# A nanobody against a Coffea pentatricopeptide repeat protein

The binder covers a mostly helical surface of the Coffea protein annotated as pentatricopeptide repeat-containing protein At1g62670, mitochondrial-like. The patch combines an exposed tryptophan and several aliphatic side chains with charged and polar neighbors. The sequence shown may be a single domain of the protein.

Target: MGNTQMAIEFLQLMEKGKRCEPNINLYNTIIDSLCKDKMVDEALGLLQEMIERDIPPNVVTYNCLIQGLCNLSIWKEVKRLFSDMKDYKIVPDVFTFSIVVDALCKEGHIEDAEKVVWIMIQQGQNPNLVTYNSLMDRYCLQRQIDEARRVFDTMVASGLTPDAHSYGI

Starting design, a 116-residue nanobody (VHH): QVQLVESGGGLVQPGGRLRLSCAASGFTAAILAMQWYRQSPGTERELVAAINNIISFKDYGDSVKGRFTISRDNAKTTVYLEMNSLKPEDTATYYCSAITTQGTYWGRGTQVTVSS

Folding the sequences together gives this model.
């Protein structure tokens, strides 16, 4: 909260003094800090402010917000942000998908996670180590060892190097 | 050289059965999913079935659910489409597709004709 509050005060000072225009990097930094402090309503307010000031959000902006909302299980707002990304022609990246897949797997929503992975693959995105580990963890918890082994084999075939977590599963 | 070779197409009566095969060879990139699409003249290609190497999810087009089954061999080099209760509307060129870490690849297609 101290770092978040100081970043908010710096943003307000820049706007009040008109010494320099806040850029997307400053907004993204503050949004990320707010999300980590569980202040997601305030972070969503800054997203709206960016749009009103003609500072276009990017995929990093949305990834910070989606992570914060997923951590609080506010799935209605996550879906709305994906709709916004589509409307503003902001393409979700591999990190966007990995955030959602991991959150769904941790909440036990394996079928929804599988659908997100399918969308990811259809768009030509290559799953990353986080995505593979998230799936393997959930399959192992549900005693679906054959599925977990298939995920592991595909991860290795994709050229990703398993870490200690991957082997522990 | 990357190849996807479809086989098993042909002429069949309504209510009949066919089994399509797709053999994948020459791939150096990891195959993430295998798919069957179909296309009739004057229409867009439509998804028939997909099988995923990462997840247990199989996907089917609405018009073929309950009649078609996608499967693969243990070596993951061949994918099959079991087509039951075939209808004249199933007449199309059927294409095998592989989604890989380096792009999506397509076969040349095999013709399926359902006619009395």
């Amino acid at each position: 909260m101290g770092n978040t509050q100081m970043a908010i005060e710096f943003l307000q000072l820049m706007e009040k003094g008109k010494r320099c225009e806040p850029n997307i990097n400053l907004y993204n930094t503050i949004i990320d800090s707010l999300c980590k402090d569980k202040m997601v309503d305030e972070a969503l307010g800054l997203l709206q402010e960016m749009i009103e000031r003609d500072i276009p959000p990017n995929v990093v902006t949305y990834n910070c917000l989606i992570q914060g909302l997923c951590n609080l299980s506010i799935w209605k707002e996550v879906k709305r942000l994906f709709s916004d990304m589509k409307d503003y022609k902001i393409v979700p990246d591999v990190f966007t998908f990995s955030i959602v897949v991991d959150a769904l797997c941790k909440e036990g929503h394996i079928e929804d996670a599988e659908k997100v992975v399918w969308i990811m693959i259809q768009q030509g995105q290559n799953p990353n180590l986080v995505t593979y580990n998230s799936l393997m963890d959930r399959y192992c918890l549900q005693r679906q060892i054959d599925e977990a082994r298939r995920v592991f084999d595909t991860m290795v075939a994709s050229g990703l190097t398993p870490d200690a977590h991957s082997y522990g599963i | 050289q990357v190849q996807l070779v479809e086989s098993g197409g042909g002429l069949v009566q309504p209510g009949g059965r066919l089994r399509l095969s797709c053999a994948a060879s020459g791939f150096t990139a990891a195959i993430l999913a295998m798919q069957w699409y179909r296309q009739s003249p004057g229409t867009e290609r439509e998804l028939v079935a997909a099988i995923n190497n990462i997840i247990s999810f199989k996907d089917y087009g609405d018009s073929v659910k309950g009649r078609f089954t996608i499967s693969r061999d243990n070596a993951k080099t061949t994918v099959y489409l079991e087509m039951n209760s075939l209808k004249p509307e199933d007449t199309a060129t059927y294409y095998c597709s592989a989604i890989t870490t380096q792009g999506t690849y397509w076969g040349r297609g095999t013709q399926v004709t359902v006619s009395s």

Numbering runs sequentially along each chain rather than following an antibody scheme. The binder's CDR2 lies against target Glu114, Trp118 and the hydrophobic residues nearby, while CDR1 and CDR3 also reach Ile121 and Ser158.

All structures and binding effects here are computed predictions, not experimental findings. Each mutant carries an edit to the binder and is compared with the parent, meaning the best design up to that point.

## 1. Phe57Tyr

Phe57, in CDR2, rests against target Lys115 and Trp118. Adding a hydroxyl is predicted to leave binding about the same, and the edit is not kept. Tyrosine retains both contacts and reaches Glu114, while binder Asn53 loses its backbone hydrogen bond to Arg150. The shared aromatic ring probably does most of the work.

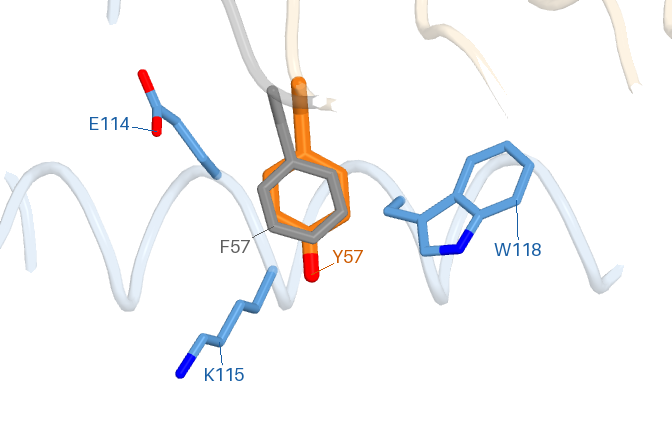
Phe57Tyr beside target Glu114, Lys115 and Trp118, with the old side chain gray, the new one orange and target residues blue. These views use one predicted model apiece and draw its polar contacts as dashes; the description keeps to bonds found in a majority of the models.

## 2. Ser56Asn

Ser56 of CDR2 hydrogen bonds to target Glu114. Asparagine is expected to make little difference, so the parent stands. The new residue only grazes Glu114, Tyr139 and Arg150, which suggests that the serine's bond is dispensable.

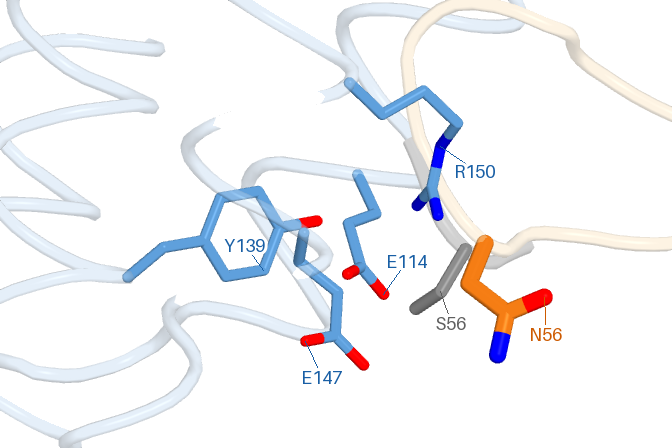
Ser56Asn with target Glu114, Tyr139, Glu147 and Arg150.

## 3. Ala33Ile

Ala33, in CDR1, sets its methyl group against target Trp118. Isoleucine is predicted to diminish binding sharply and is dropped. The mutant has no reliable modelled placement on the target. A likely cause is that the space beside the indole ring cannot take a larger, branched side chain.

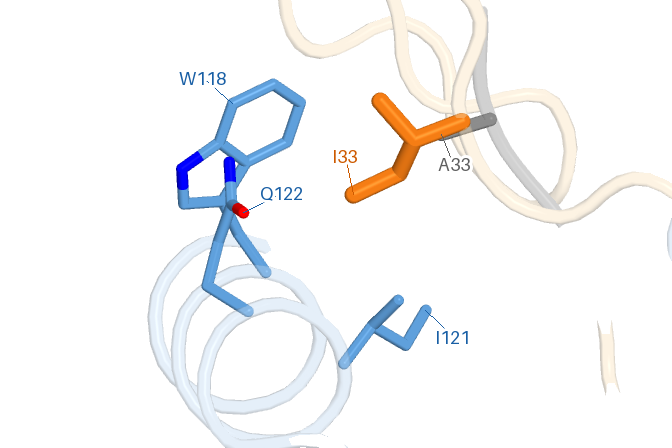
Ala33Ile near target Trp118, Ile121 and Gln122.

## 4. Ala30Tyr

Ala30 of CDR1 touches target Ala157 and Ser158. Predicted binding hardly moves with tyrosine, and alanine stays. The ring adds contact with Thr154, while the backbone bond from binder Asn53 to Arg150 disappears. This edge of the interface seems to have room for bulk without rewarding it.

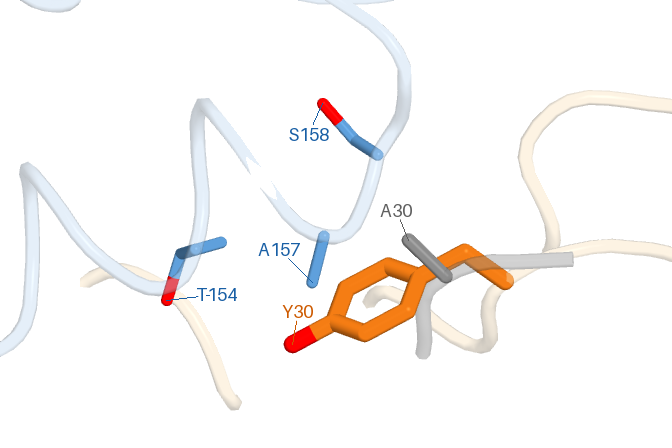
Ala30Tyr with target Thr154, Ala157 and Ser158.

## 5. Ser56Asp

This edit puts a negative charge on the residue that hydrogen bonds to target Glu114. It is expected to hurt badly and is discarded. No convincing complex emerges. Since the similarly sized asparagine is tolerated, repulsion from Glu114, and perhaps nearby Glu147, is the probable cause.

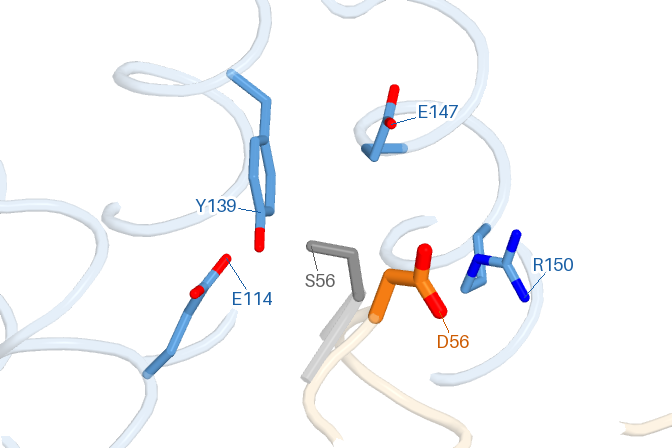
Ser56Asp among target Glu114, Tyr139, Glu147 and Arg150.

## 6. Thr101Ile

Thr101, in CDR3, contacts target Asn126 and Ser158 and makes a backbone hydrogen bond to Asn126. Isoleucine is expected neither to help nor to hurt, and it is not adopted. All those interactions survive, so the hydroxyl appears unnecessary. In CDR2, Ile55 gains contact with target Trp118, and Phe57 and the Ser56 backbone engage Glu114.

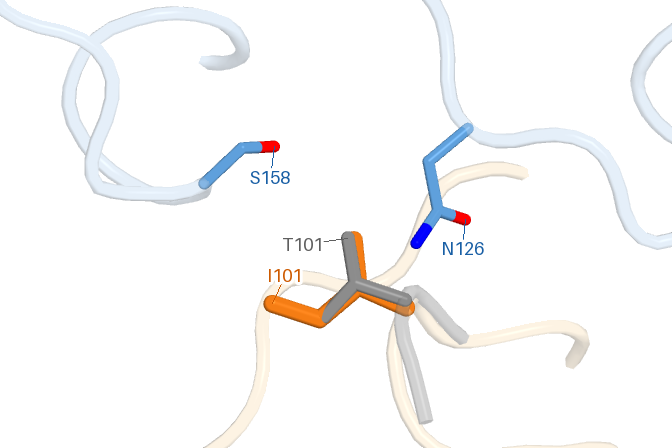
Thr101Ile beside target Asn126 and Ser158.

## 7. Ile99Ser

Ile99 of CDR3 leans on target Trp118 and Ile121. The change to serine is predicted to diminish binding, so isoleucine remains. Serine only brushes Ile121, and although binder Ile54 picks up Val151, Asn53 loses its bond to Arg150. A small polar residue probably leaves this hydrophobic spot underfilled.

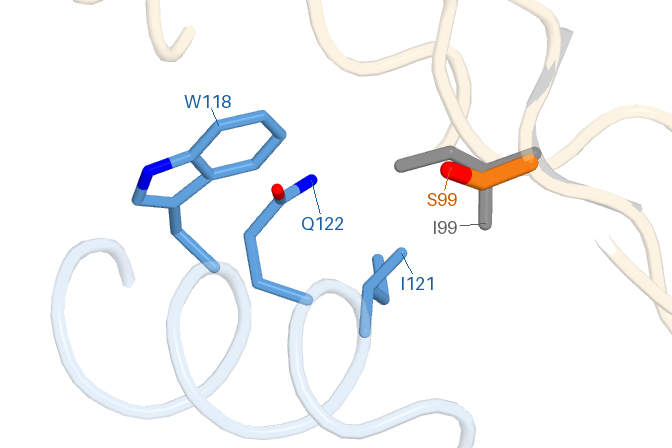
Ile99Ser near target Trp118, Ile121 and Gln122.

## 8. Ile99Phe

Here an aromatic ring replaces the isoleucine that meets target Trp118 and Ile121. A large loss of binding is predicted, and the edit is set aside. The binding geometry becomes uncertain. Taken with the serine result, this suggests that the site needs a hydrophobic group of limited size and suitable shape.

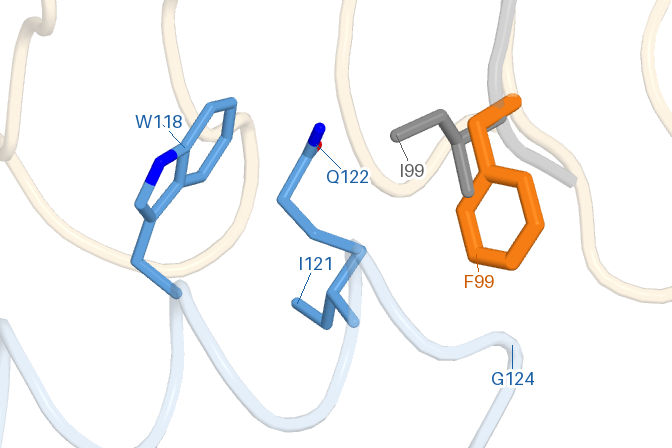
Ile99Phe with target Trp118, Ile121, Gln122 and Gly124.

## 9. Thr101Ala

Alanine trims the side chain that lies against target Asn126 and Ser158. This is expected to hurt, and the parent is unchanged. The mutant cannot be placed with confidence. Alanine could still offer a backbone hydrogen bond, so the loss more likely reflects the missing branch, which threonine and isoleucine share.

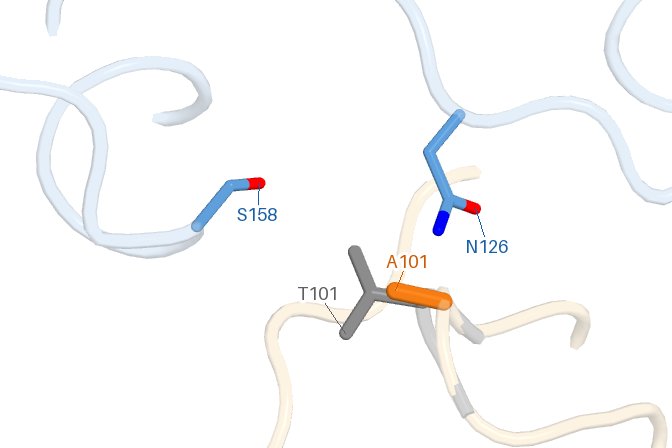
Thr101Ala next to target Asn126 and Ser158.

## 10. Ser56Gly

Glycine removes the side chain from target Glu114's hydrogen-bonding partner. Binding is predicted to hold steady, and serine is retained. Glycine bonds to Glu114 through its backbone, further evidence that this position can do without a hydroxyl.

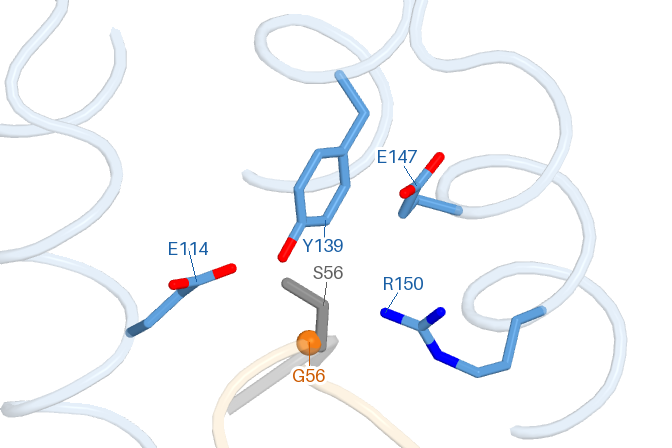
Ser56Gly with target Glu114, Tyr139, Glu147 and Arg150.

## 11. Thr101Tyr

A long aromatic side chain replaces the threonine beside target Asn126 and Ser158. The edit is predicted to diminish binding severely and goes no further. Modelling yields no trustworthy arrangement of the two chains. Tyrosine may be too large for a site that accepts compact, branched residues.

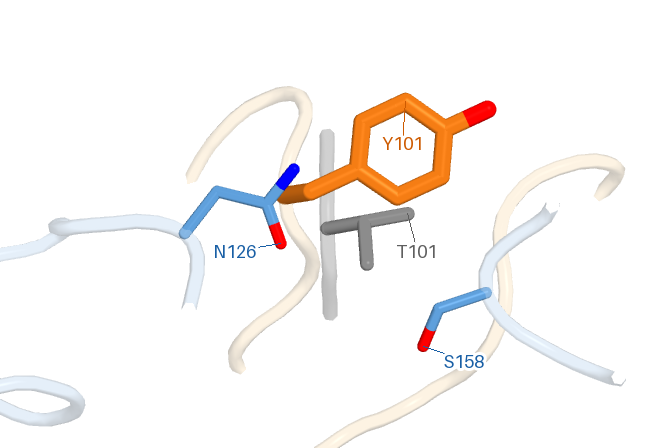
Thr101Tyr beside target Asn126 and Ser158.

## 12. Ile55Leu

Ile55, in CDR2, sits against target Glu114, Val117 and Leu135. With leucine, expected binding is essentially level, so the parent stays. Leucine trades Leu135 for Trp118. Among its binder neighbors, Asn52 reaches Trp118, Ile54 reaches Val151, and the Ser56 backbone bonds to Tyr139. The loop apparently accommodates either isomer, and extra contacts alone need not bring a gain.

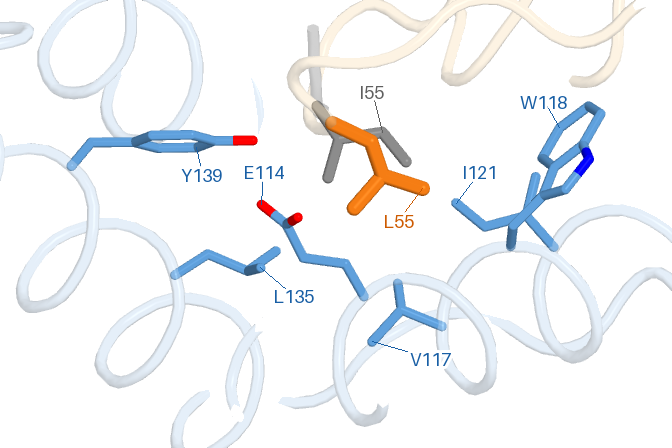
Ile55Leu among target Glu114, Val117, Trp118, Ile121, Leu135 and Tyr139.

## 13. Gln35Tyr

Gln35, at the end of CDR1, makes only glancing contact with target Trp118. Tyrosine is expected to hurt greatly and is not carried forward. No dependable bound structure results. The ring may crowd Trp118 or disturb the nanobody's own packing, but the contacts cannot settle which.

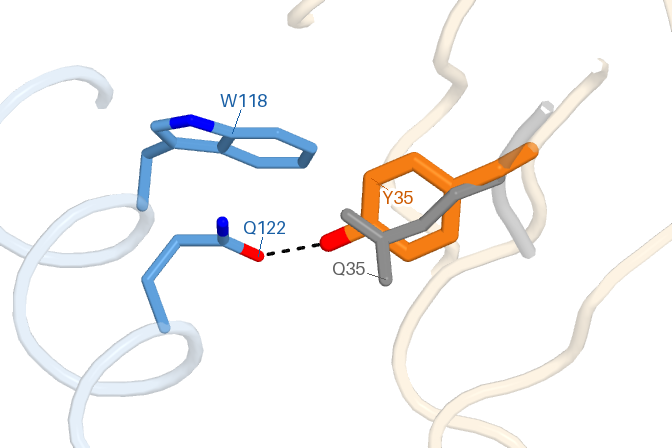
Gln35Tyr near target Trp118 and Gln122.

## 14. Thr100Ile

Thr100 of CDR3 is only just in reach of target Asn126. Isoleucine is predicted to diminish binding, and threonine is kept. The new side chain is equally peripheral. Binder Ile54 loses Thr154 and Thr101 loses Ser158, though Ser56 gains a hydrogen bond to Glu147. The effect is probably indirect, perhaps a shift in how the loops sit.

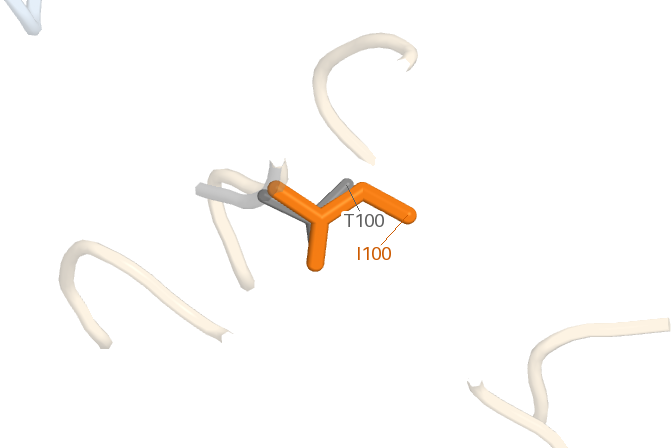
Thr100Ile, with no target residue close enough to be drawn.

## 15. Asn53Val

Asn53, in CDR2, hydrogen bonds through its backbone to target Arg150 and Thr154. Valine is predicted to boost binding, and this mutant becomes the parent. The Arg150 bond persists and the Thr154 bond goes. Binder Asn52 and Ile55 now touch Trp118, and Ile54 touches Val151. Valine's restricted backbone may seat the loop better, though similar contacts appear in mutants with no predicted gain, so they are not a full explanation.

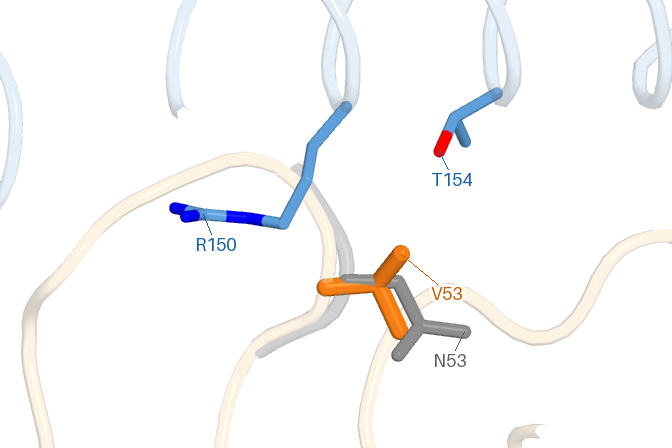
Asn53Val with target Arg150 and Thr154.

## 16. Ile55Thr

In the Val53 parent, Ile55 contacts target Glu114, Val117, Trp118 and Leu135. Threonine is expected to have no appreciable effect and is not taken up. It keeps only Glu114 and Leu135. Binder Asn52 leaves Trp118 and Ser56 loses its backbone bond to Glu114, while Phe57 gains contact with that glutamate. The position seems forgiving, although the contacts do not show why these losses cost so little.

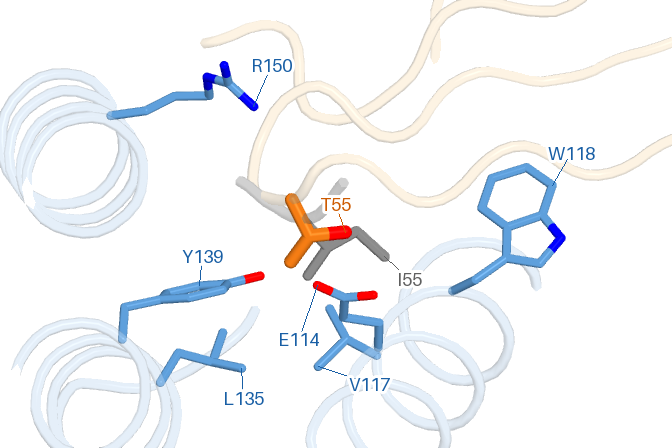
Ile55Thr among target Glu114, Val117, Trp118, Leu135, Tyr139 and Arg150.

## 17. Asn52Pro

Asn52 of CDR2 lies against target Trp118 in the parent. Proline is expected to help, and it is carried forward alongside Val53. It keeps the Trp118 contact, while binder Leu32 gains Pro127 and Ile54 gains Leu135. Its nonpolar ring plausibly suits the indole face, and its constrained backbone may hold CDR2 in a useful shape.

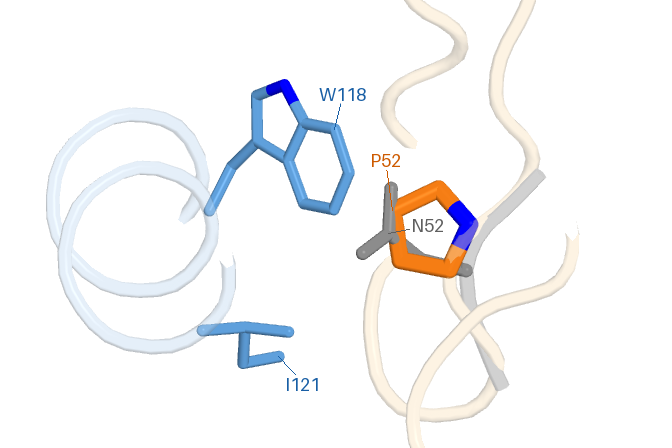
Asn52Pro beside target Trp118 and Ile121.

## The final design

The best design overall is Asn52Pro/Asn53Val. It is predicted to bind far better than the starting nanobody, with moderate confidence in the modelled interface.

Final sequence: QVQLVESGGGLVQPGGRLRLSCAASGFTAAILAMQWYRQSPGTERELVAAIPVIISFKDYGDSVKGRFTISRDNAKTTVYLEMNSLKPEDTATYYCSAITTQGTYWGRGTQVTVSS

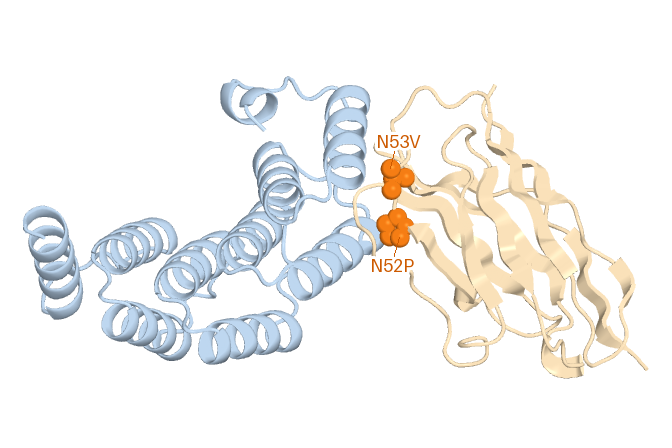
The whole final complex, with the target pale blue, the binder pale orange and the side chains that differ from the start as orange spheres.

## What this target wants from a binder

The predictions favor a close, largely nonpolar fit around target Trp118, supplied by binder Ala33, Ala50, Pro52, Ile55, Phe57 and Ile99, with Asp59 adding a hydrogen bond. Binder Ile54 spans target Val117, Ile121, Tyr132, Leu135, Val151 and Thr154. It looks central, although it was never edited. Backbone hydrogen bonds join binder Val53, Ser56 and Thr101 to target Arg150, Glu114 and Asn126, respectively.

On the binder, the favored side chains are proline at 52, valine at 53, a small residue at 33, a medium aliphatic one at 99 and a compact, branched one at 101. There is more freedom elsewhere: 30 accepts tyrosine, 55 leucine or threonine, 56 glycine or asparagine, and 57 either phenylalanine or tyrosine.

The predictions argue against a negative charge at 56, added bulk at 33, aromatic rings at 35, 99 or 101, shrinking 99 or 101, and isoleucine at 100.